The binder covers a largely helical patch on ClpS, the bacterial ATP-dependent Clp protease adaptor, where leucines and a phenylalanine lie among polar side chains.

Target sequence: MAAVSLHRASSAGRPETIDSSRRDFGWRTILFNCDCHSFQQVAFQLVKAIRCDFQRGLALANVVHLTGSATVFKGSRERCEAVSEVLGAIGLRVTVDQ

Starting nanobody (VHH): QVQLQESGGGLVQAGGSLRLSCAASGRTFRIYLVGWFRQAPGKEREFVAAIMWENGLTNYADSVKGRFTISRDNAKNTVYLQMNSLKPEDTAVYYCAAKAKPEGGRAKTYWGQGTQVTVSS

Co-folded model of the target and the binder:
């Protein structure tokens, strides 16, 4: 989400951006279990998607496998969708919701 | 098809140690992943540690890394969680979970009944 100075009359009377200093956007990316990839493949893709270390990626992969799904990232809609796209690039099932 | 029984919980002082056991019975040869989770009252269940059966690869939640060790004894079909340097925030019901692939079906997760760990300050 791009930051925009106050200028309310320029787009239907409302700015498109919210104060970016708030970090609680309420969006999340949820990864679902599949039997289509190894734990290492999932962990590596998580490293790419959310920039965690490999052990954290492996922990999340184990959680997803044991519980069926897990929230792997929380943030803005844009960031959650970006994470979803990286995970989906190798065929992992992913959703974004609030 | 798989039954899990945790044991080893109890009351311990901060700084102390406990070893939890998760004994598996039934069709245990199909188990390939075992994990420990914990849940404090009013909180979501959280991951603690897991071990892959085939290669012994372990992983841990950041909050327990360096203090807890997961291990297994294939001969006894038992997984252990050695908990050292315990803190009051480790107080929770600890659950064992095992993923197993039944014949002709999808892999399924089996849960134990839980064992209480209480760490007093």
């Amino acid at each position: 989400m791009a930051a925009v100075s106050l200028h309310r009359a320029s787009s239907a009377g409302r700015p498109e951006t919210i104060d970016s200093s708030r970090r609680d956007f309420g969006w999340r990316t949820i990864l679902f279990n599949c039997d289509c990839h190894s734990f290492q493949q999932v962990a590596f893709q998580l490293v790419k998607a959310i920039r965690c270390d490999f052990q954290r990626g492996l922990a999340l992969a184990n959680v997803v496998h044991l519980t069926g799904s897990a929230t792997v990232f929380k943030g803005s809609r844009e960031r959650c969708e970006a994470v979803s796209e990286v995970l989906g690039a190798i065929g992992l099932r992913v959703t974004v919701d609030q | 098809q798989v039954q899990l029984q945790e044991s080893g919980g109890g009351l311990v002082q901060a700084g102390g140690s406990l070893r939890l056991s998760c004994a598996a019975s039934g069709r245990t040869f199909r188990i390939y992943l075992v994990g420990w989770f914990r849940q404090a009252p009013g909180k979501e269940r959280e991951f603690v540690a897991a071990i892959m059966w085939e290669n012994g690869l372990t992983n841990y939640a950041d909050s327990v890394k360096g203090r807890f060790t997961i291990s297994r004894d294939n001969a006894k079909n038992t997984v252990y969680l050695q908990m050292n340097s315990l803190k009051p925030e480790d107080t929770a019901v600890y659950y064992c979970a095992a993923k197993a692939k039944p014949e002709g079906g999808r892999a399924k997760t089996y849960w134990g009944q839980g064992t209480q760990v209480t760490v007093s300050s």

Residues are numbered sequentially along each chain, not by an antibody scheme. All structures and outcomes here were computed, with effects judged at the predicted interface rather than measured.

At the start, binder residues Tyr32, Leu33, Lys99 and Thr109 gathered around target His65 and Leu66. The binder's CDR2 loop reached target Phe39, Leu58, Ala59 and Asn62, while its framework rested on target Ala59, Val63, Leu66 and Thr67. Each round mutated the best design so far and was compared with it.

Round 1 introduced p.Tyr32Phe/p.Asn59Arg/p.Thr109Ile and came out far behind in the prediction. Binder Tyr32 in CDR1 had hydrogen-bonded to target His65, and binder Thr109 in CDR3 to the backbone of target Leu66. Both lost their hydroxyls, while a long cation replaced the asparagine against target Leu58 and Ala59. No reliable pose emerged to show which change mattered.

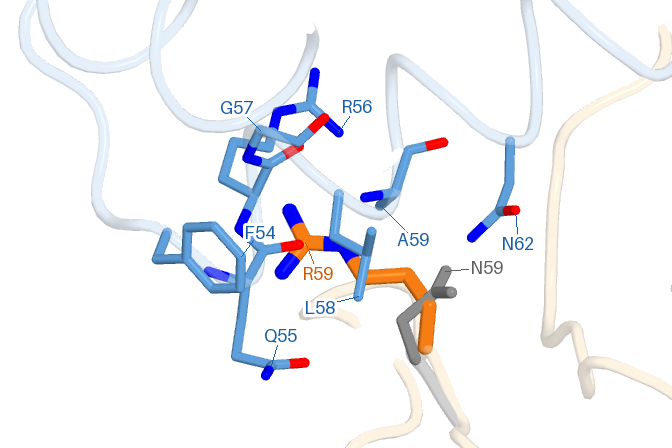
Binder p.Asn59Arg near target Leu58, Ala59 and Asn62, with the old side chain gray, the new one orange and the target's residues blue. Here and below, any dashes link polar atoms that lie close in one sampled model; a bond that most other predictions lack is treated as absent in the text.

In round 2, p.Ala97Val weakened the modelled interaction. This alanine at the base of CDR3 had only grazed target Leu66. A branched side chain may fit poorly there, although the new contacts could not be established.

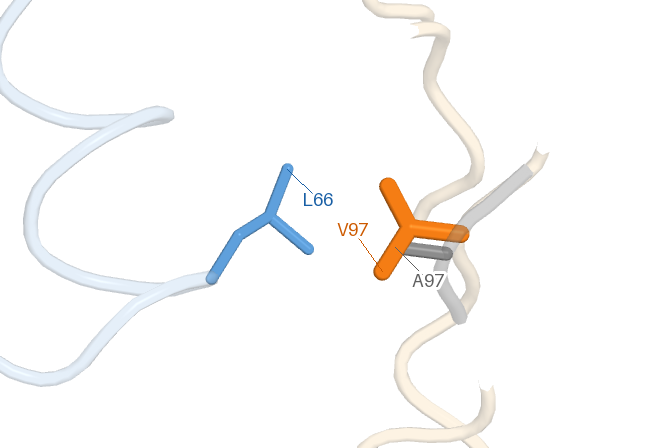
Binder p.Ala97Val beside target Leu66.

Round 3 tried p.Gly35Asn in CDR1, and the predicted effect was strongly negative. The glycine had lain just within reach of target Leu66, and the variant had no dependable placement. Having no side chain, glycine may leave room that asparagine would fill with a polar group.

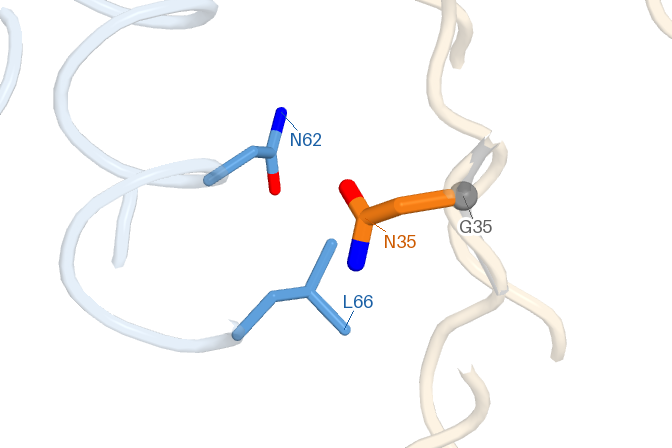
Binder p.Gly35Asn with target Asn62 and Leu66.

With p.Leu33His/p.Leu57Gly/p.Lys99Leu, round 4 came out behind in the prediction. Binder Leu33 had rested against target His65 and Leu66, binder Leu57 had brushed target Leu58, and binder Lys99 had hydrogen-bonded to the backbone of target His65. Lost hydrophobic packing is a plausible cause, but the new arrangement was uncertain.

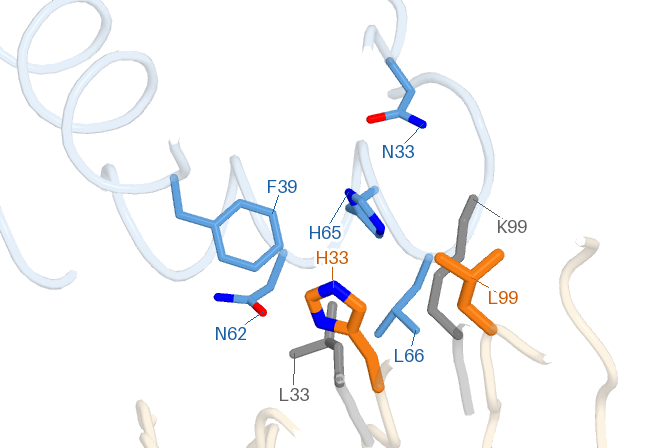
Binder p.Leu33His/p.Lys99Leu near target Phe39, His65 and Leu66.

Round 5 paired p.Met52Ile/p.Ala107Arg, with a negative predicted effect. Binder Met52 in CDR2 had leaned on target Phe39, whereas binder Ala107 in CDR3 had no lasting partner. Without a trustworthy pose, the contacts did not explain the result.

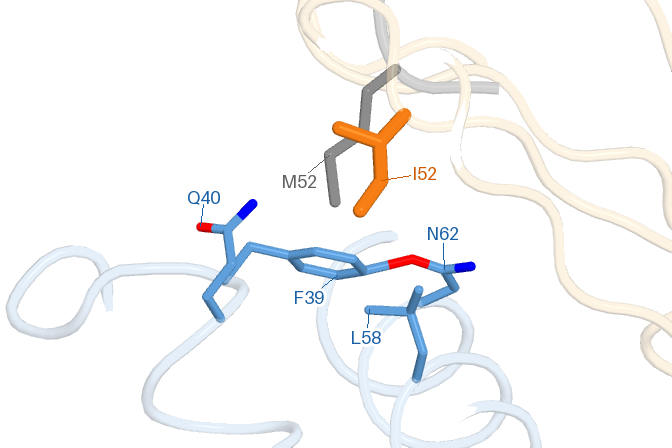
Binder p.Met52Ile near target Phe39, Gln40 and Leu58.

Round 6 made p.Tyr32Ala/p.Leu33Ile/p.Leu57Phe, and the modelled interaction got weaker. The mutations removed the ring that had met target His65, reshaped the side chain on target Leu66 and added bulk near target Leu58. Any of these might have spoiled the fit, which remained unresolved.

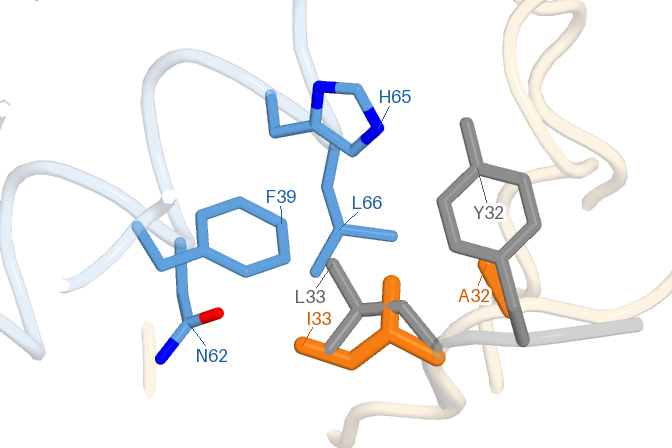
Binder p.Tyr32Ala/p.Leu33Ile with target Phe39, His65 and Leu66.

In round 7, p.Lys99Thr fell far behind in the prediction. The lysine had lain along target His65 and bonded to its backbone. Short, branched threonine may have been unable to replace those contacts, though no firm pose confirmed this.

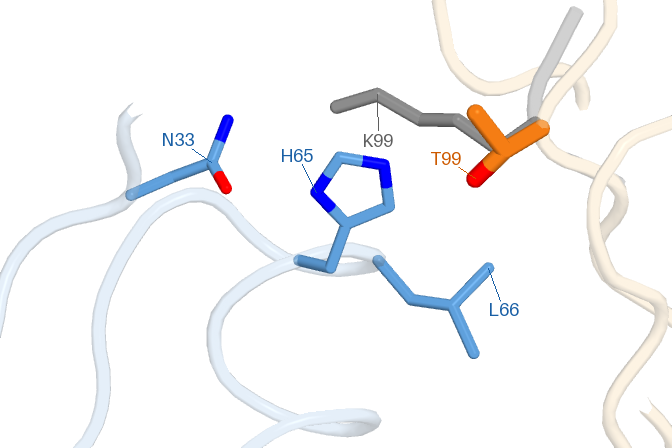
Binder p.Lys99Thr near target Asn33, His65 and Leu66.

Round 8 brought p.Leu33Trp/p.Ala50Tyr/p.Thr109Ser and a much weaker modelled interaction. Binder Leu33 had already touched target His65 and Leu66, and binder Ala50 target Asn62, so large aromatic rings probably crowded the interface. Serine kept a hydroxyl but lacked threonine's methyl near target Leu66. The variant could not be placed reliably.

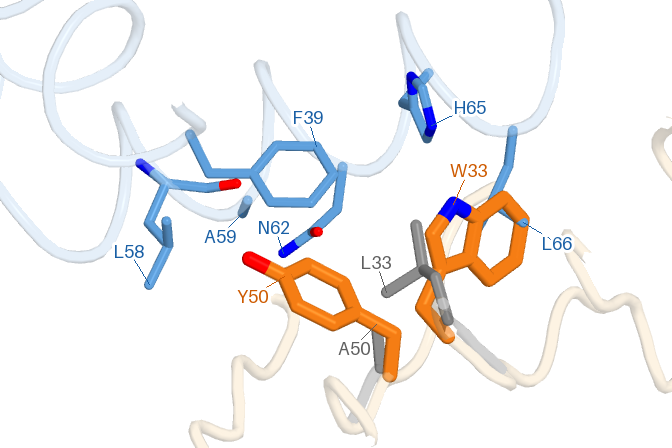
Binder p.Leu33Trp/p.Ala50Tyr among target Phe39, Asn62, His65 and Leu66.

For p.Ala98Phe/p.Lys99Leu in round 9, the predicted effect was strongly negative. A bulky ring replaced a CDR3 alanine that had skimmed target Leu66, and the neighbouring side chain could no longer hydrogen-bond to target His65. Crowding was possible, but the new geometry was unclear.

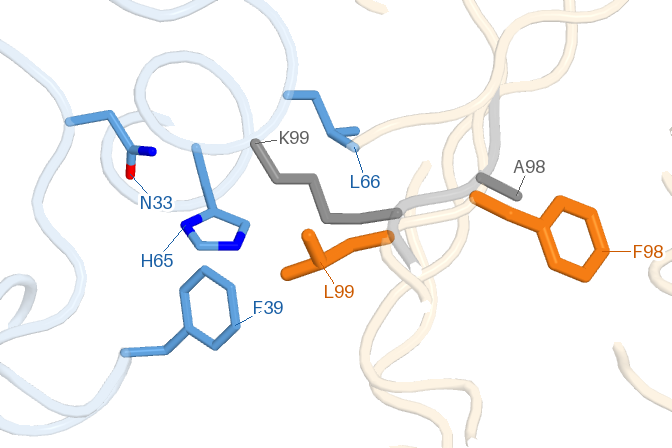
Binder p.Ala98Phe/p.Lys99Leu near target Phe39, His65 and Leu66.

Round 10 applied p.Thr28Gly/p.Lys99Leu/p.Ala107Arg, still to the starting design, and came out far ahead in the prediction. Binder Arg107 formed a salt bridge with the negatively charged target Asp35, in a loop that alanine had not engaged. Binder Leu99 gave up lysine's hydrogen bond but nestled against target Phe39 as well as His65. Binder position 28, in CDR1, had no stable contact before or after.

Elsewhere, binder Met52 gained target Leu58, while binder Tyr32 and Leu33 let go of target His65. The salt bridge is an appealing explanation, yet both CDR3 mutations had appeared separately in losing variants, so credit belongs to the combination. All three mutations were carried forward.

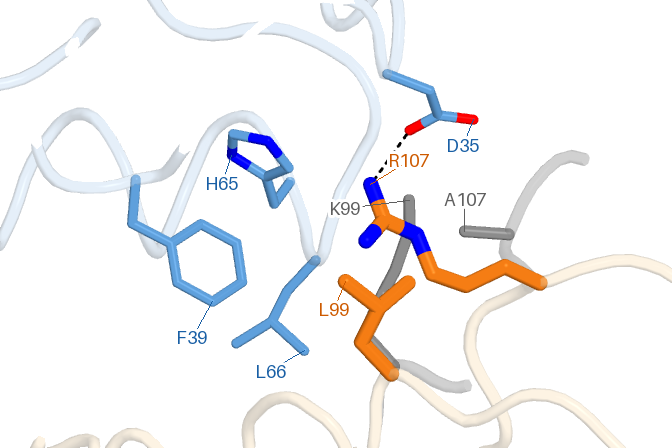
Binder p.Lys99Leu/p.Ala107Arg with target Asp35, Phe39 and His65.

In round 11, p.Leu99Trp/p.Thr109Arg made the modelled interaction much weaker. Binder Leu99 had fitted against target Phe39 and His65, and binder Thr109 had both touched target Leu66 and bonded to its backbone. The larger replacements may have overfilled these sites, and no convincing pose was found.

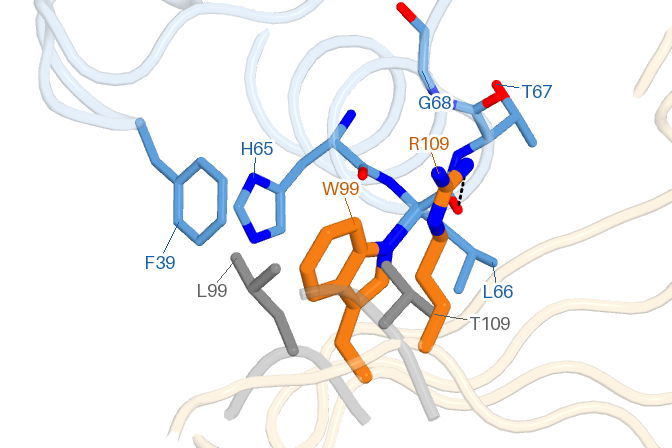
Binder p.Leu99Trp/p.Thr109Arg near target Phe39, His65, Leu66 and Thr67.

Round 12 tested p.Gly35Ala/p.Leu57Thr/p.Ala98Gly, which landed far behind in the prediction. Binder Gly35 and Ala98 had made only glancing contact with target Leu66, as had binder Leu57 with target Leu58. Such faint contacts did not explain the loss, and the new pose was uncertain. Adding or removing glycines may have altered the binder's own shape.

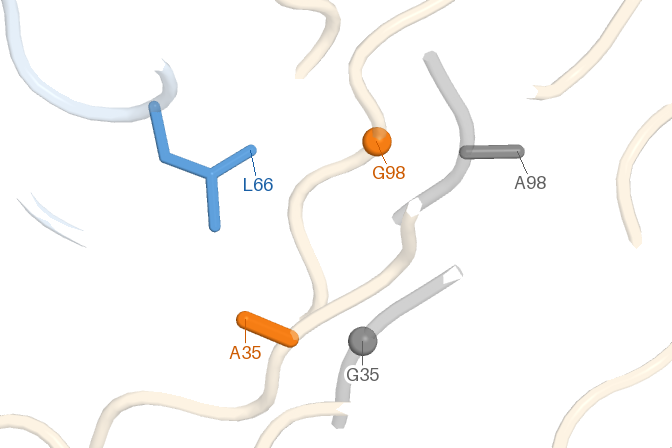
Binder p.Gly35Ala/p.Ala98Gly beside target Leu66.

Round 13 made p.Met52Ile alone, and the predicted effect was positive. Like methionine, isoleucine lay against target Phe39 and Leu58, and its less flexible side chain may suit that hydrophobic surface. Binder Thr58 gained a backbone hydrogen bond to target Gln55, while binder Asn59 lost one to target Asn62. The mutation was kept, a reminder that losing in company, as in round 5, does not rule a substitution out.

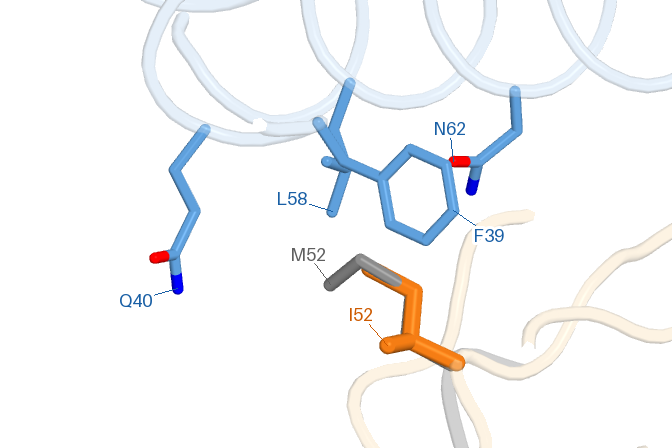
Binder p.Met52Ile with target Phe39, Leu58 and Asn62.

With p.Tyr32Val/p.Leu99Ser in round 14, the modelled interaction got stronger. Binder Val32 settled on target Phe39, which tyrosine had by then scarcely reached. Binder Ser99 left that ring but kept touching target His65 and hydrogen-bonded to it. Binder Leu33 regained target His65, and binder Arg107 added a hydrogen bond to that histidine and packing against target Asp35. The bond from binder Thr58 to target Gln55 disappeared.

Smaller side chains may have let their neighbours close around the histidine. Since the similar threonine had fared badly at binder position 99 in round 7, any benefit of serine probably depended on its unbranched shape or its new surroundings. Both mutations were carried forward.

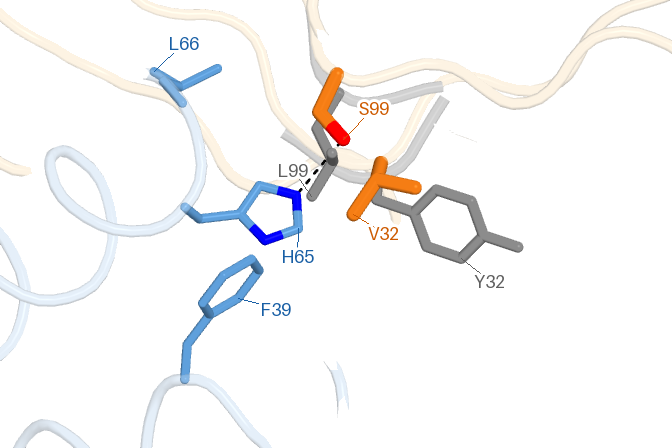
Binder p.Tyr32Val/p.Leu99Ser near target Phe39, His65 and Leu66.

Round 15 introduced p.Asn59Lys/p.Arg107Ser, with a strongly negative predicted effect. Binder Asn59 had sat on target Leu58 and Ala59 and was again hydrogen-bonded to target Asn62, while binder Arg107 had linked target Asp35 and His65. Serine cannot form a salt bridge, and lysine lacks asparagine's amide. Either loss could have mattered, but no clear pose was obtained.

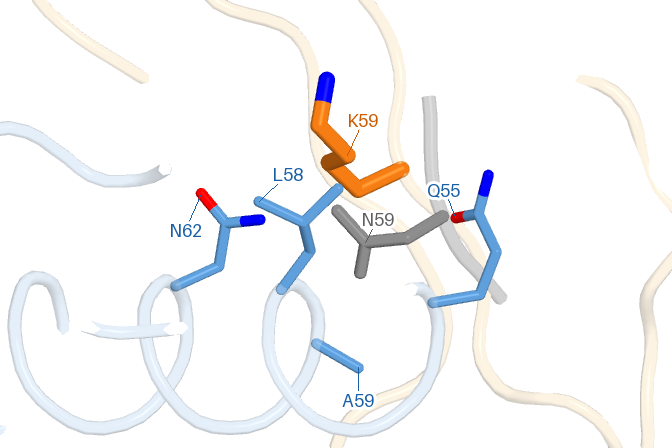
Binder p.Asn59Lys with target Gln55, Leu58, Ala59 and Asn62.

In round 16, p.Thr58Ser came out about level in the prediction. Both side chains at this CDR2 position merely brushed target Gln55, suggesting that the methyl group contributed little. The best design so far kept its threonine.

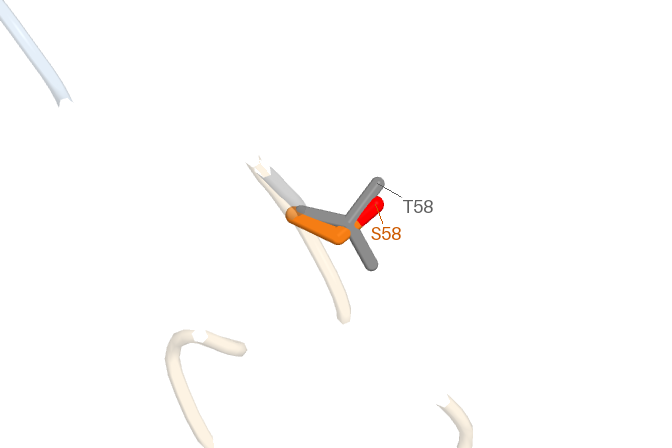
Binder p.Thr58Ser, with no target residue near enough to be drawn.

Round 17 combined p.Leu33Met/p.Ser99Gln/p.Arg107Ala, and the modelled interaction became much weaker. Binder Leu33 had been surrounded by target Phe39, Asn62, His65 and Leu66. The mutations reshaped it, lengthened a side chain bonded to target His65 and removed the charge facing target Asp35. The variant's placement was unreliable, and the causes could not be separated.

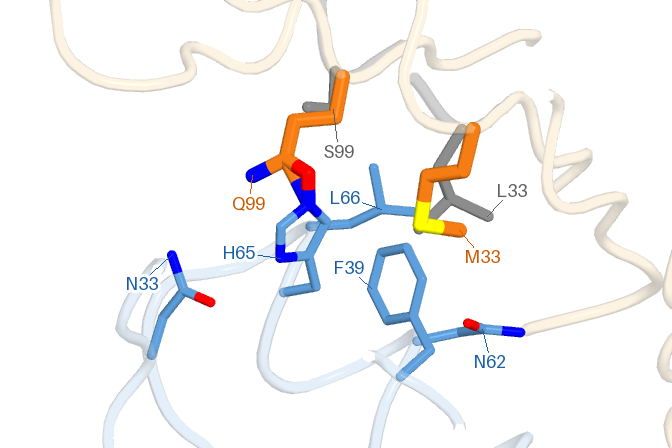
Binder p.Leu33Met/p.Ser99Gln among target Phe39, Asn62, His65 and Leu66.

The best design overall came from round 14 and carried p.Thr28Gly/p.Tyr32Val/p.Met52Ile/p.Lys99Ser/p.Ala107Arg. It stood far ahead of the start in the prediction, with a confidently modelled interface.

Final sequence: QVQLQESGGGLVQAGGSLRLSCAASGRGFRIVLVGWFRQAPGKEREFVAAIIWENGLTNYADSVKGRFTISRDNAKNTVYLQMNSLKPEDTAVYYCAASAKPEGGRRKTYWGQGTQVTVSS

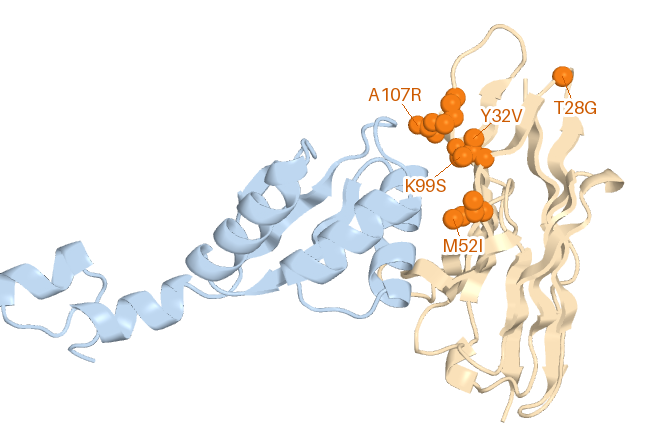
The whole final complex, with the target pale blue, the binder pale orange and side chains that differ from the start as orange spheres.

For this face of ClpS, the predictions favored moderately sized hydrophobic side chains around target Phe39, supplied by binder Val32, Leu33 and Ile52, with the leucine also reaching target His65 and Leu66. They favored a long cation at binder position 107, spanning target Asp35 and His65, together with a small hydrogen-bonding serine at binder position 99. Binder Thr109 and Asn59 provided compact polar partners for the backbone of target Leu66 and for target Asn62, respectively. The binder's framework aromatics Phe37, Phe47 and Trp111 covered target Val63, Leu66 and Thr67, but were never varied.

The predictions disfavored enlarging binder Gly35 or Ala97 near target Leu66, and putting threonine at position 99 of the starting binder. Variants with large aromatics at binder positions 33, 50, 98 or 99, or with binder Asn59, Arg107 or Thr109 replaced, also fell behind, although those changes always came with others. Overall, the predictions favored a compact hydrophobic centre, hydrogen bonds around target His65 and a positive charge reaching target Asp35.